# Changing a minibinder against a GIY-YIG domain

The target is a GIY-YIG catalytic domain-containing protein from Actinomycetes, and its partner is a 63-residue minibinder.

Target sequence: MTDAAAVARELCGPPTSAADTPTTVPRESGLYAWWAAPGTLPEVSGPAHPTAGGLELIYIGLAQDLRSRVAGNHLRGPTGSSTLRRALVALLMPSEGYTTRWTTDRVVPVDADELRVSEWMQAHLRVTWATHPDPKAVEGEVIAQLAPPLNQLHNKTHPSYRTIKAARAAYRASAGPRPQRTG

Starting binder: FDTVQDFMEDLSEEEIKAFEEFAREEGKFDFVMYNRDPPWYSRRLDRFIRRFRRFAREYRRRQ

Here is the predicted structure of the unmutated complex.
């Protein structure tokens, strides 16, 4: 079994509720995976979790500090610091009615909706992880093996690639034209 | 582009390999790989992209 295959297998282990990740995810380097029930994301489906019924893989990432990345950037936000959150907001915006605004450089949900996104993730998502001393060395192969729908990097042949790209483009357009910069 | 990851998503797999080599040549590989997703302020990212594009042209000529 290759190193990437071992990591992919570990990512398919028992999931943790997103709400529990601040206390359960270790402060170690590695890869993480996000899971949701089928139909949770409009027009998006992923590979089934092999043993935890009723879950599909949606996203894989890497971190030097798994807890900070999973429980912090992704779960707590803001959306500008997380490709996962941007994808979720983009896909859920029609049904959840999220309002967006420009920061200096980014389109993000308004503050009240940032909280709604975090609450949505806590209610709908589960997480797995695999500690690894050099996760960047295996990330691409793990993504290729597991085929998560929301990853765009290393994943251009995925059936959902265009759907996600279009949703993200609509998300960026939703706050109107970028404000002019001073100075 | 808002992030290094947004930029890398437009690259082919061959270009991603060149980008990783560029980041190593710049002494920034670990920083770039673990900070792909958080935003960089726009001038910093634009400058990094321009330097990569110069690198990629030179790299291909030498291959």
């Amino acid at each position: 079994m290759t190193d990437a295959a071992a990591v992919a297998r570990e990512l398919c282990g028992p999931p943790t509720s997103a709400a529990d990740t601040p206390t359960t995810v270790p402060r170690e380097s590695g890869l993480y995976a996000w899971w949701a029930a089928p139909g949770t994301l409009p027009e998006v489906s992923g590979p089934a979790h092999p043993t935890a019924g009723g879950l599909e893989l949606i996203y894989i990432g890497l971190a030097q500090d798994l807890r900070s990345r999973v429980a912090g950037n992704h779960l707590r936000g803001p959306t500008g610091s997380s490709t996962l959150r941007r994808a979720l907001v983009a896909l859920l915006m029609p049904s959840e009615g999220y309002t967006t605004r420009w920061t200096t450089d980014r389109v993000v949900p308004v503050d009240a909706d940032e909280l709604r996104v975090s609450e949505w993730m806590q209610a709908h998502l589960r997480v797995t992880w695999a500690t690894h001393p050099d996760p960047k060395a295996v990330e691409g192969e793990v993504i290729a093996q597991l085929a998560p729908p929301l990853n765009q990097l290393h994943n251009k042949t995925h059936p959902s690639y265009r759907t996600i790209k279009a949703a993200r483009a609509a998300y960026r357009a939703s706050a109107g034209p970028r404000p002019q910069r001073t100075g | 582009f808002d992030t290094v990851q947004d930029f890398m998503e437009d690259l082919s797999e061959e270009e991603i390999k060149a980008f990783e080599e560029f980041a190593r040549e710049e002494g920034k590989f670990d920083f770039v790989m673990y900070n792909r997703d958080p935003p960089w302020y726009s001038r910093r990212l634009d400058r990094f992209i321009r330097r990569f594009r110069r690198f990629a042209r030179e790299y291909r000529r030498r291959q």

The target's site is rich in positive charge, including Arg69, Arg86, Arg106, Lys136 and Arg168. The binder's first two helices meet the target's Gln152–Lys156 loop, its third helix lies against target Leu62–Gln64 and Lys136, and the loop that follows reaches target Ser81–Thr83 and Arg106.

All structures here are computed, so every effect on binding is a prediction, not a measurement. Each trial changes the current lead, initially the starting binder, and is compared with it.

## Trial 1: P39Y, D46N and R50S

Binder Pro39 rests against target Ser81 and Arg106, while Asp46 and Arg50, in the binder's fourth helix, have no lasting target contacts. Changing all three is predicted to be strongly deleterious. The model finds no reliable bound arrangement, so contacts cannot show which change is responsible.

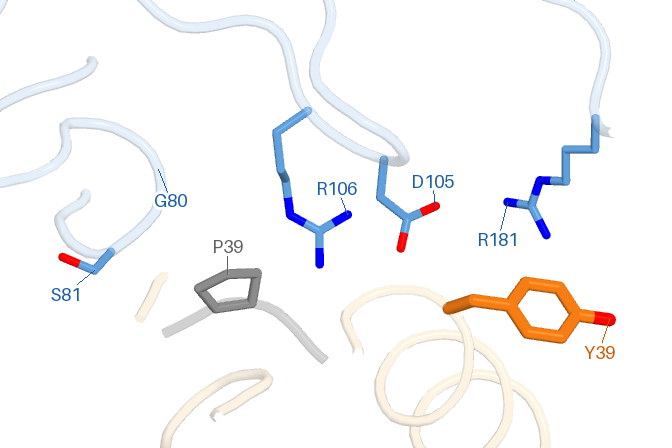
P39Y overlaid on the earlier pose near target Gly80, Ser81 and Arg106, with the old side chain gray, the new one orange and target residues blue. Only one of the repeated predictions is pictured each time, with dashes for its possible hydrogen bonds; a bond that most other predictions lack is treated as absent in the text.

## Trial 2: E15D and S42R

Binder Glu15 makes no regular contact, and Ser42 only grazes target Asp105 and Arg178. This pair comes out far behind in the prediction, with no dependable placement on the target. Both positions lie outside the main interface, which leaves the loss unexplained.

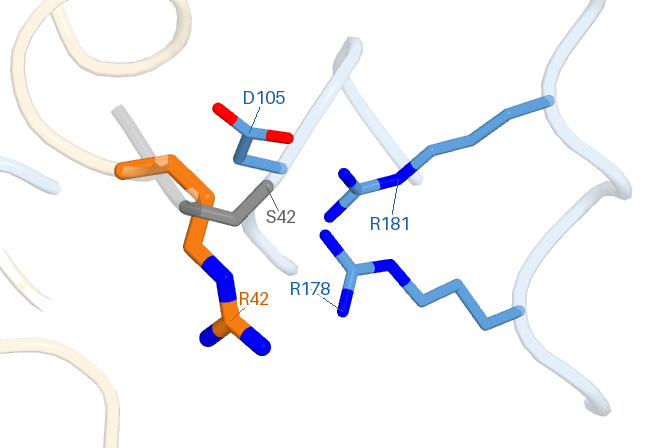
S42R overlaid on the earlier pose, with target Asp105, Arg178 and Arg181.

## Trial 3: P38L and R51K

Binder Pro38 brushes target Arg69 and Ser81, whereas Arg51 has no consistent partner. The variant is expected to be a stronger binder and becomes the current lead.

Leu38 lightly touches target Ser81 and Arg106, Lys51 stays unengaged, and binder Asp37 stops packing against target Arg69. Removing a proline may let the loop settle differently, but the contacts offer no clear explanation.

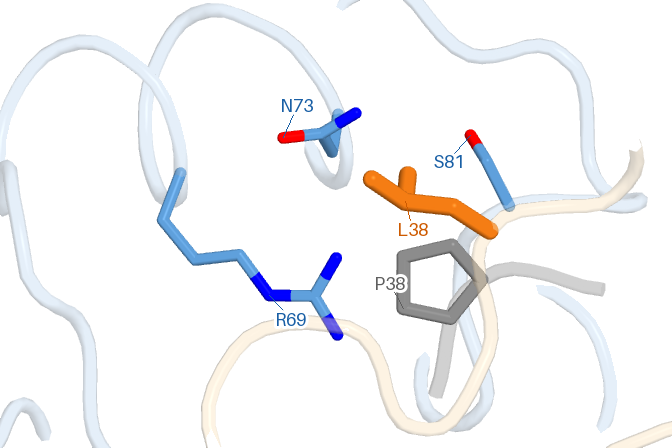
P38L with target Arg69, Asn73 and Ser81.

## Trial 4: D10E and P39Y

Binder Asp10 has a backbone hydrogen bond with target Lys156, and Pro39 leans on target Arg106. Together the changes are predicted to be beneficial, and both are carried forward.

Glu10 keeps that bond and adds a salt bridge to target Lys165, plausibly through its longer reach. Tyr39 packs against target Gly80, Arg106, Val107 and Val108, and hydrogen-bonds with the backbones of Gly80 and Val107. Its ring appears to fill space that proline cannot. Either change could drive the gain, and P39Y's failure in trial 1 evidently depended on context.

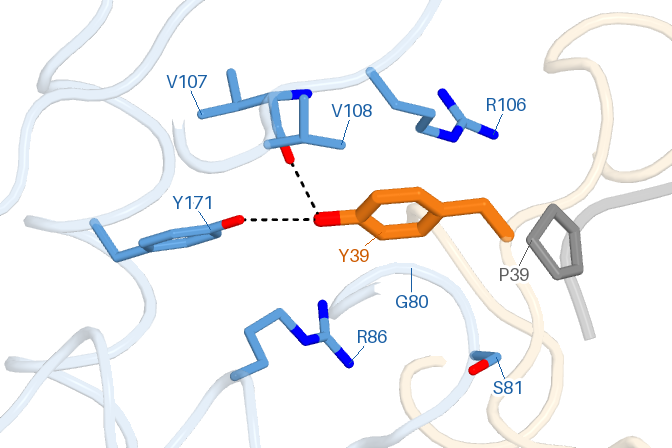
P39Y with target Gly80, Arg106, Val107 and Val108.

## Trial 5: S42R and F55Y

In the current lead, binder Ser42 has a backbone hydrogen bond with target Asp105, and Phe55 has no stable contact. By the model, the variant is much less likely to bind.

Arg42 forms a salt bridge with target Asp105 but sits near the like-charged Arg106, while Tyr55 finds no partner. Binder Glu10 loses its links to target Lys156 and Lys165, suggesting that a local gain comes with a wider shift.

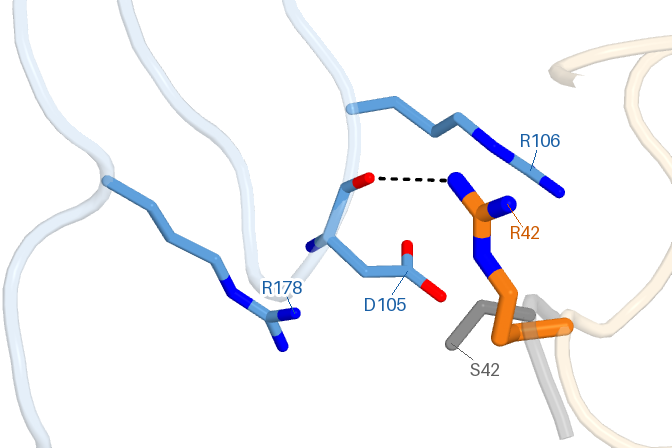
S42R with target Asp105, Arg106 and Arg178.

## Trial 6: F1W and L38H

Binder Phe1 shares a backbone hydrogen bond with target Arg106, and Leu38 sits against target Ser81. The prediction puts this variant far behind.

His38 keeps the Ser81 contact and hydrogen-bonds to target Arg69. However, Trp1 disengages, and binder Trp40 also loses its backbone bond with target Arg106. A looser hold on that arginine may outweigh the new bond.

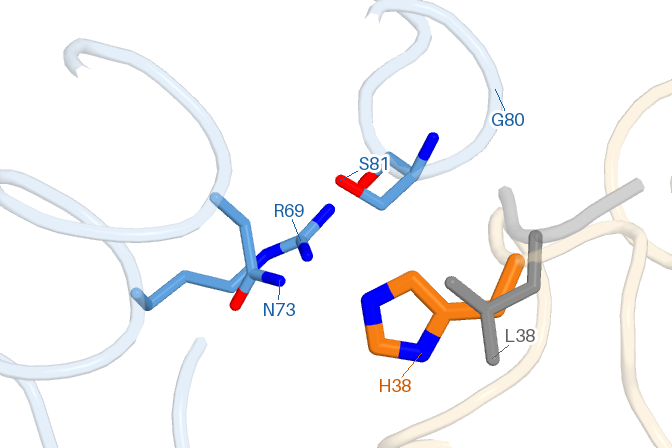
L38H with target Arg69, Asn73, Gly80 and Ser81.

## Trial 7: L11F and L45I

Binder Leu11 makes a backbone hydrogen bond with target Lys156, while Leu45 just skims target Arg106. A much weaker binder is expected, and no convincing complex emerges. Both changes preserve hydrophobicity but alter shape, which might disturb the binder's own packing.

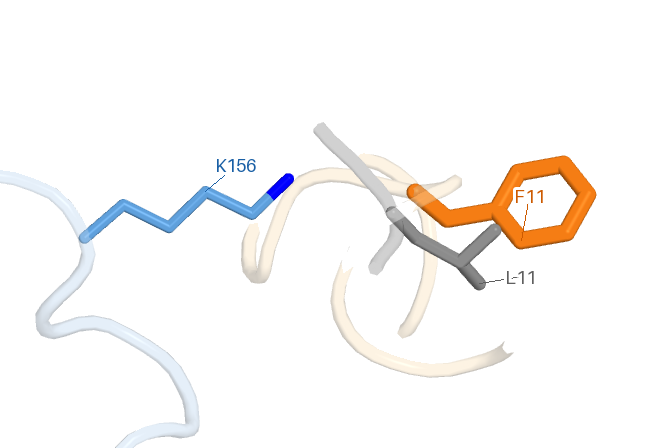
L11F overlaid on the earlier pose beside target Lys156.

## Trial 8: S12T, E26N and D46N

Binder Ser12 lies at the fringe of target Lys156; Glu26 and Asp46 have no persistent contacts. The combination is predicted to be highly deleterious.

None of the new residues engages the target. Binder Glu10 and Glu13 lose hydrogen bonds with target Lys156 and His154, although other contacts form elsewhere. Threonine may distort the neighboring loop, or losing negative charge may hurt against this basic site. D46N also appeared in trial 1, but neither trial isolates it.

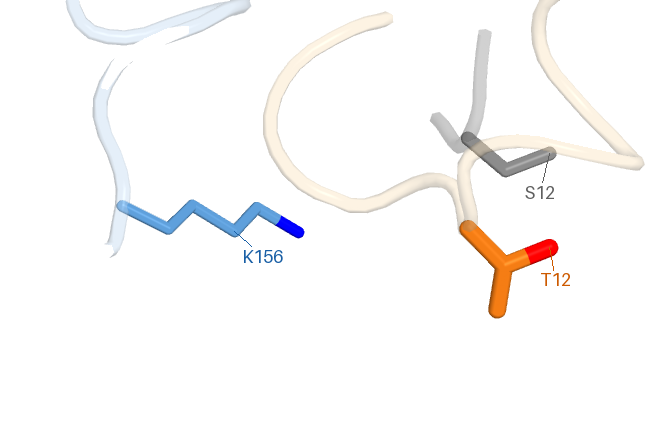
S12T beside target Lys156.

## Trial 9: E9M, E10H and D37N

Binder Glu9, Glu10 and Asp37 form salt bridges with target Arg168, Lys165 and Arg69, respectively. Glu9 also packs against target Gln152 and Leu153, and Asp37 against Ser82 and Thr83. With all three replaced, binding is far less likely by the model, which cannot place the binder with confidence. The loss of charge pairing is a plausible cause.

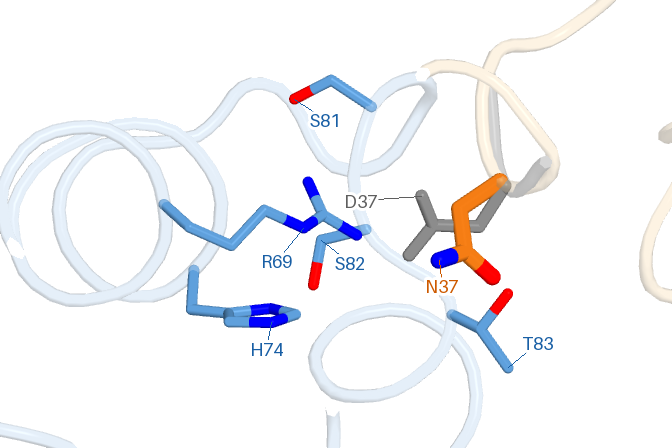
D37N overlaid on the earlier pose, with target Arg69, Ser82 and Thr83.

## Trial 10: L11I and R36E

Binder Leu11 holds target Lys156 through a backbone bond, and Arg36 pairs with target Glu139. The variant falls far behind in the prediction and lacks a trustworthy pose. Glutamate at 36 would probably repel Glu139, though the branched isoleucine could also strain the loop at 11.

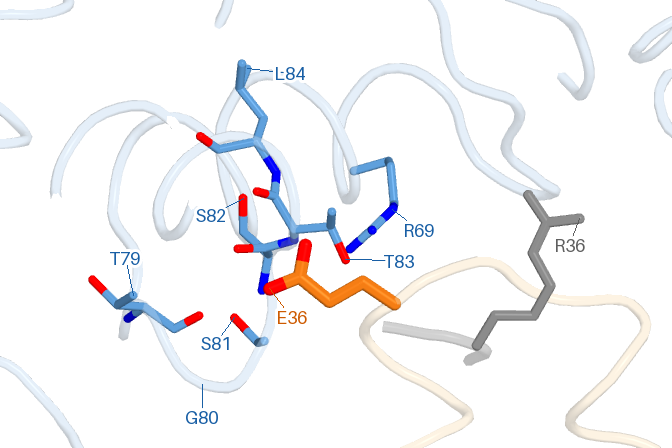
R36E overlaid on the earlier pose, with target Arg69 and Thr79–Leu84.

## Trial 11: Y41P, S42R and R50S

Binder Tyr41 grazes target Asp105 and Arg106, Ser42 has its backbone bond with Asp105, and Arg50 has no regular partner. This set comes out ahead in the prediction, and all three changes join the current lead.

Pro41 and Ser50 make no lasting contacts, and Arg42 sits near target Arg106, a potentially repulsive pairing. Target Arg86 gains a backbone bond with binder Asp37 but loses salt bridges to binder Asp2 and Asp6. These contacts do not readily explain the gain. Perhaps proline steadies the entrance to the fourth helix, while R50S offsets the added charge. S42R, present in two losing variants, is acceptable in this company.

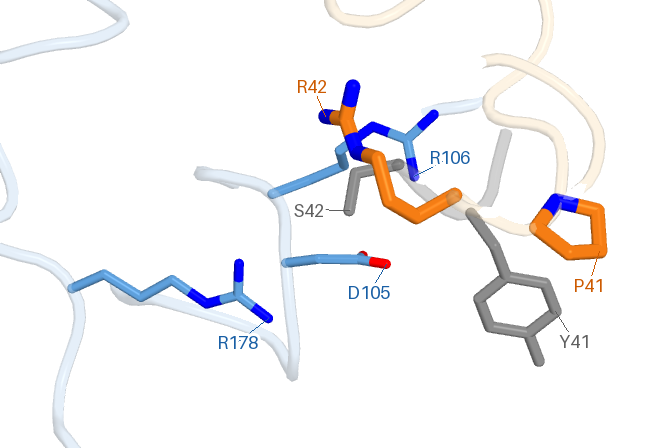
S42R and Y41P with target Asp105, Arg106 and Arg178.

## Trial 12: D6L, Y34W and D37K

Binder Asp6 pairs with target Arg168, Tyr34 nestles against target Leu62–Gln64, Pro135 and Lys136, and Asp37 engages target Arg69, Thr83 and Arg86. The predicted effect is severely deleterious, with no credible docking. Leucine cannot form a salt bridge, tryptophan may crowd its patch, and lysine would face arginines, so any of them could contribute.

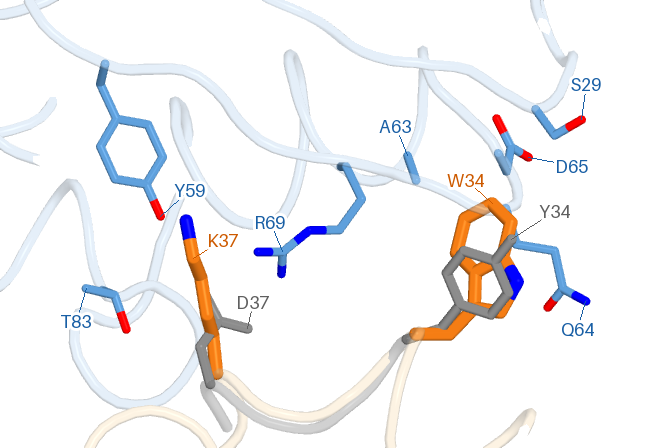
Y34W and D37K overlaid on the earlier pose, with target Ala63, Gln64, Arg69 and Thr83.

## Trial 13: D6P and R36K

Binder Asp6 and Arg36 form salt bridges with target Arg168 and Glu139, respectively. This variant is expected to bind much more weakly.

Lys36 preserves its bridge, but Pro6 merely brushes target Thr83. Nearby, binder Gln5 loses a hydrogen bond to Thr83, and Glu10 its bridge to target Lys165. Proline is the likelier culprit, since it removes a charge and can disrupt the first helix.

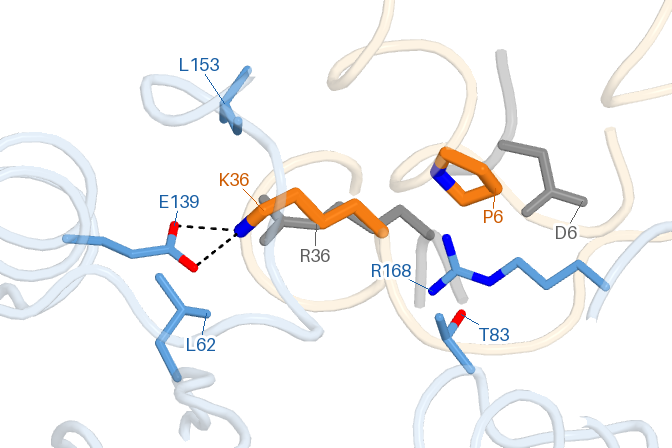
R36K and D6P with target Thr83, Glu139 and Arg168.

## Trial 14: E9K, D37Y and L38Y

Binder Glu9 and Asp37 pair with target Arg168 and Arg69, and Leu38 lies against target Ser81. The model finds this variant far less likely to bind and gives it no reliable position. Lysine would oppose Arg168, while adjacent tyrosines may overcrowd the loop and cannot replace the aspartate's charge.

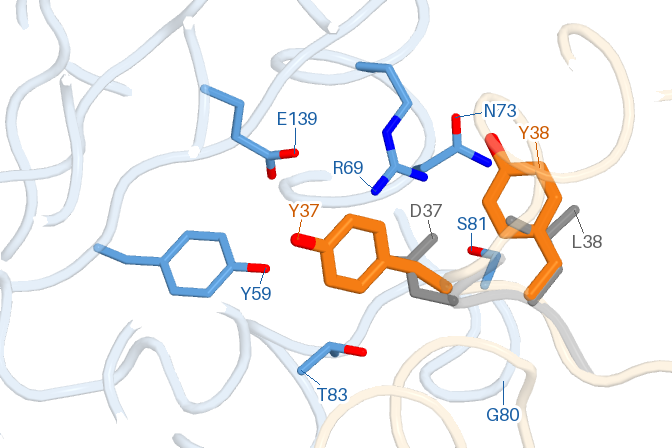
D37Y and L38Y overlaid on the earlier pose, with target Arg69, Ser81 and Thr83.

## Trial 15: D2N and M33K

Binder Asp2 grips target Arg106 through packing, a backbone bond and a salt bridge, while Met33 lies along target Lys136. The pair is predicted to be strongly deleterious, leaving the pose uncertain. Asparagine gives up the charge pairing, and the new lysine would probably repel Lys136.

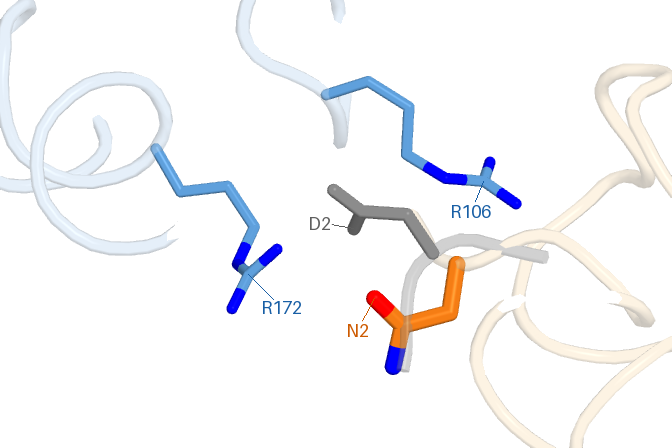
D2N overlaid on the earlier pose, with target Arg106 and Arg172.

## Trial 16: Y34R and R36D

Binder Tyr34 covers the patch around target Leu62 and Pro135, and Arg36 pairs with target Glu139. The variant trails by a wide margin in the prediction, without a well-defined complex. Both changes plausibly create repulsion: arginine near target Lys136, and aspartate near Glu139.

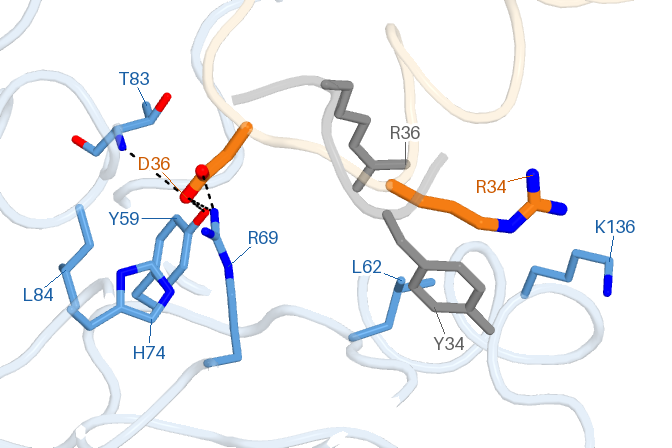
Y34R and R36D with target Leu62, Arg69, Thr83 and Lys136.

## Trial 17: D2Q and F29L

Binder Asp2 is salt-bridged to target Arg106, and Phe29 packs against target Lys136. A weaker binder is expected, so the current lead stays.

Gln2 still touches Arg106 and hydrogen-bonds to the backbone of target Asp105, but the salt bridge is gone. Leu29 maintains contact with Lys136. Lost charge or a smaller packing surface could account for the decline.

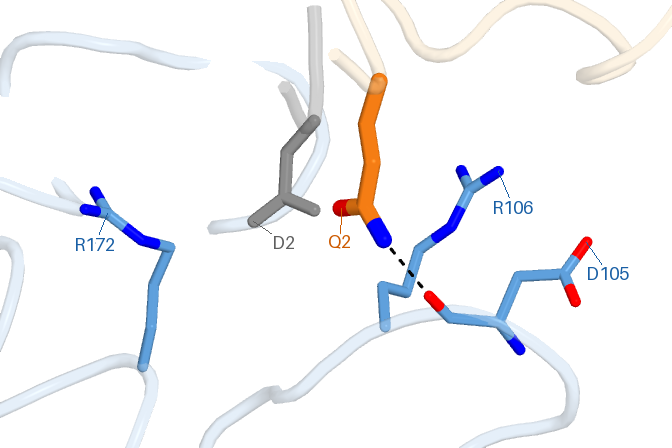
D2Q with target Asp105, Arg106 and Arg172.

## What this target wants

The best design comes from trial 11 and is far ahead of the start in the prediction, with a confidently modeled interface. It carries D10E, P38L, P39Y, Y41P, S42R, R50S and R51K.

Final binder: FDTVQDFMEELSEEEIKAFEEFAREEGKFDFVMYNRDLYWPRRRLDRFISKFRRFAREYRRRQ

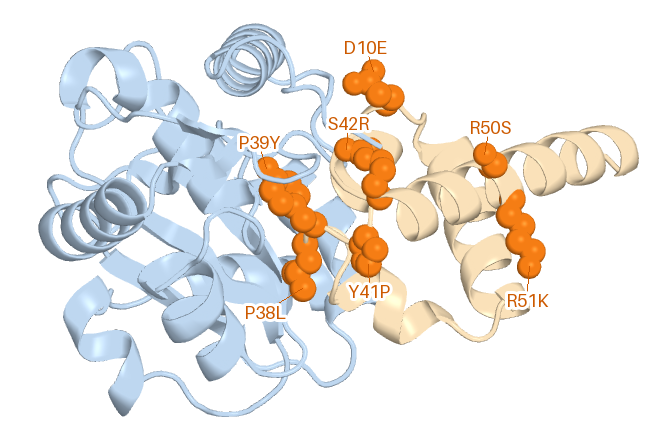
The final complex, with the target pale blue, the binder pale orange and side chains that differ from the start as orange spheres.

Changes always came in groups, so single-position preferences are inferences. The predictions favor acidic binder residues at 2, 6, 9, 10 and 37, facing target Arg106, Arg168, Lys165 and Arg69, and a positive residue at 36 for target Glu139.

They also favor tyrosine at binder position 39, between target Gly80 and Arg106, and at 34, against target Leu62–Gln64. Hydrophobic side chains at binder positions 8 and 16 cover target Leu153, those at 29 and 33 lie along target Lys136, and leucine at 38 meets target Ser81. Binder Leu11 and Trp40 supply backbone bonds with target Lys156 and Arg106.

The predictions argue against neutralizing or reversing the paired charges, putting positive residues beside target Lys136, replacing binder Leu11, or inserting proline into the first helix. Arginine at binder position 42 is favored only in combination with Pro41 and Ser50.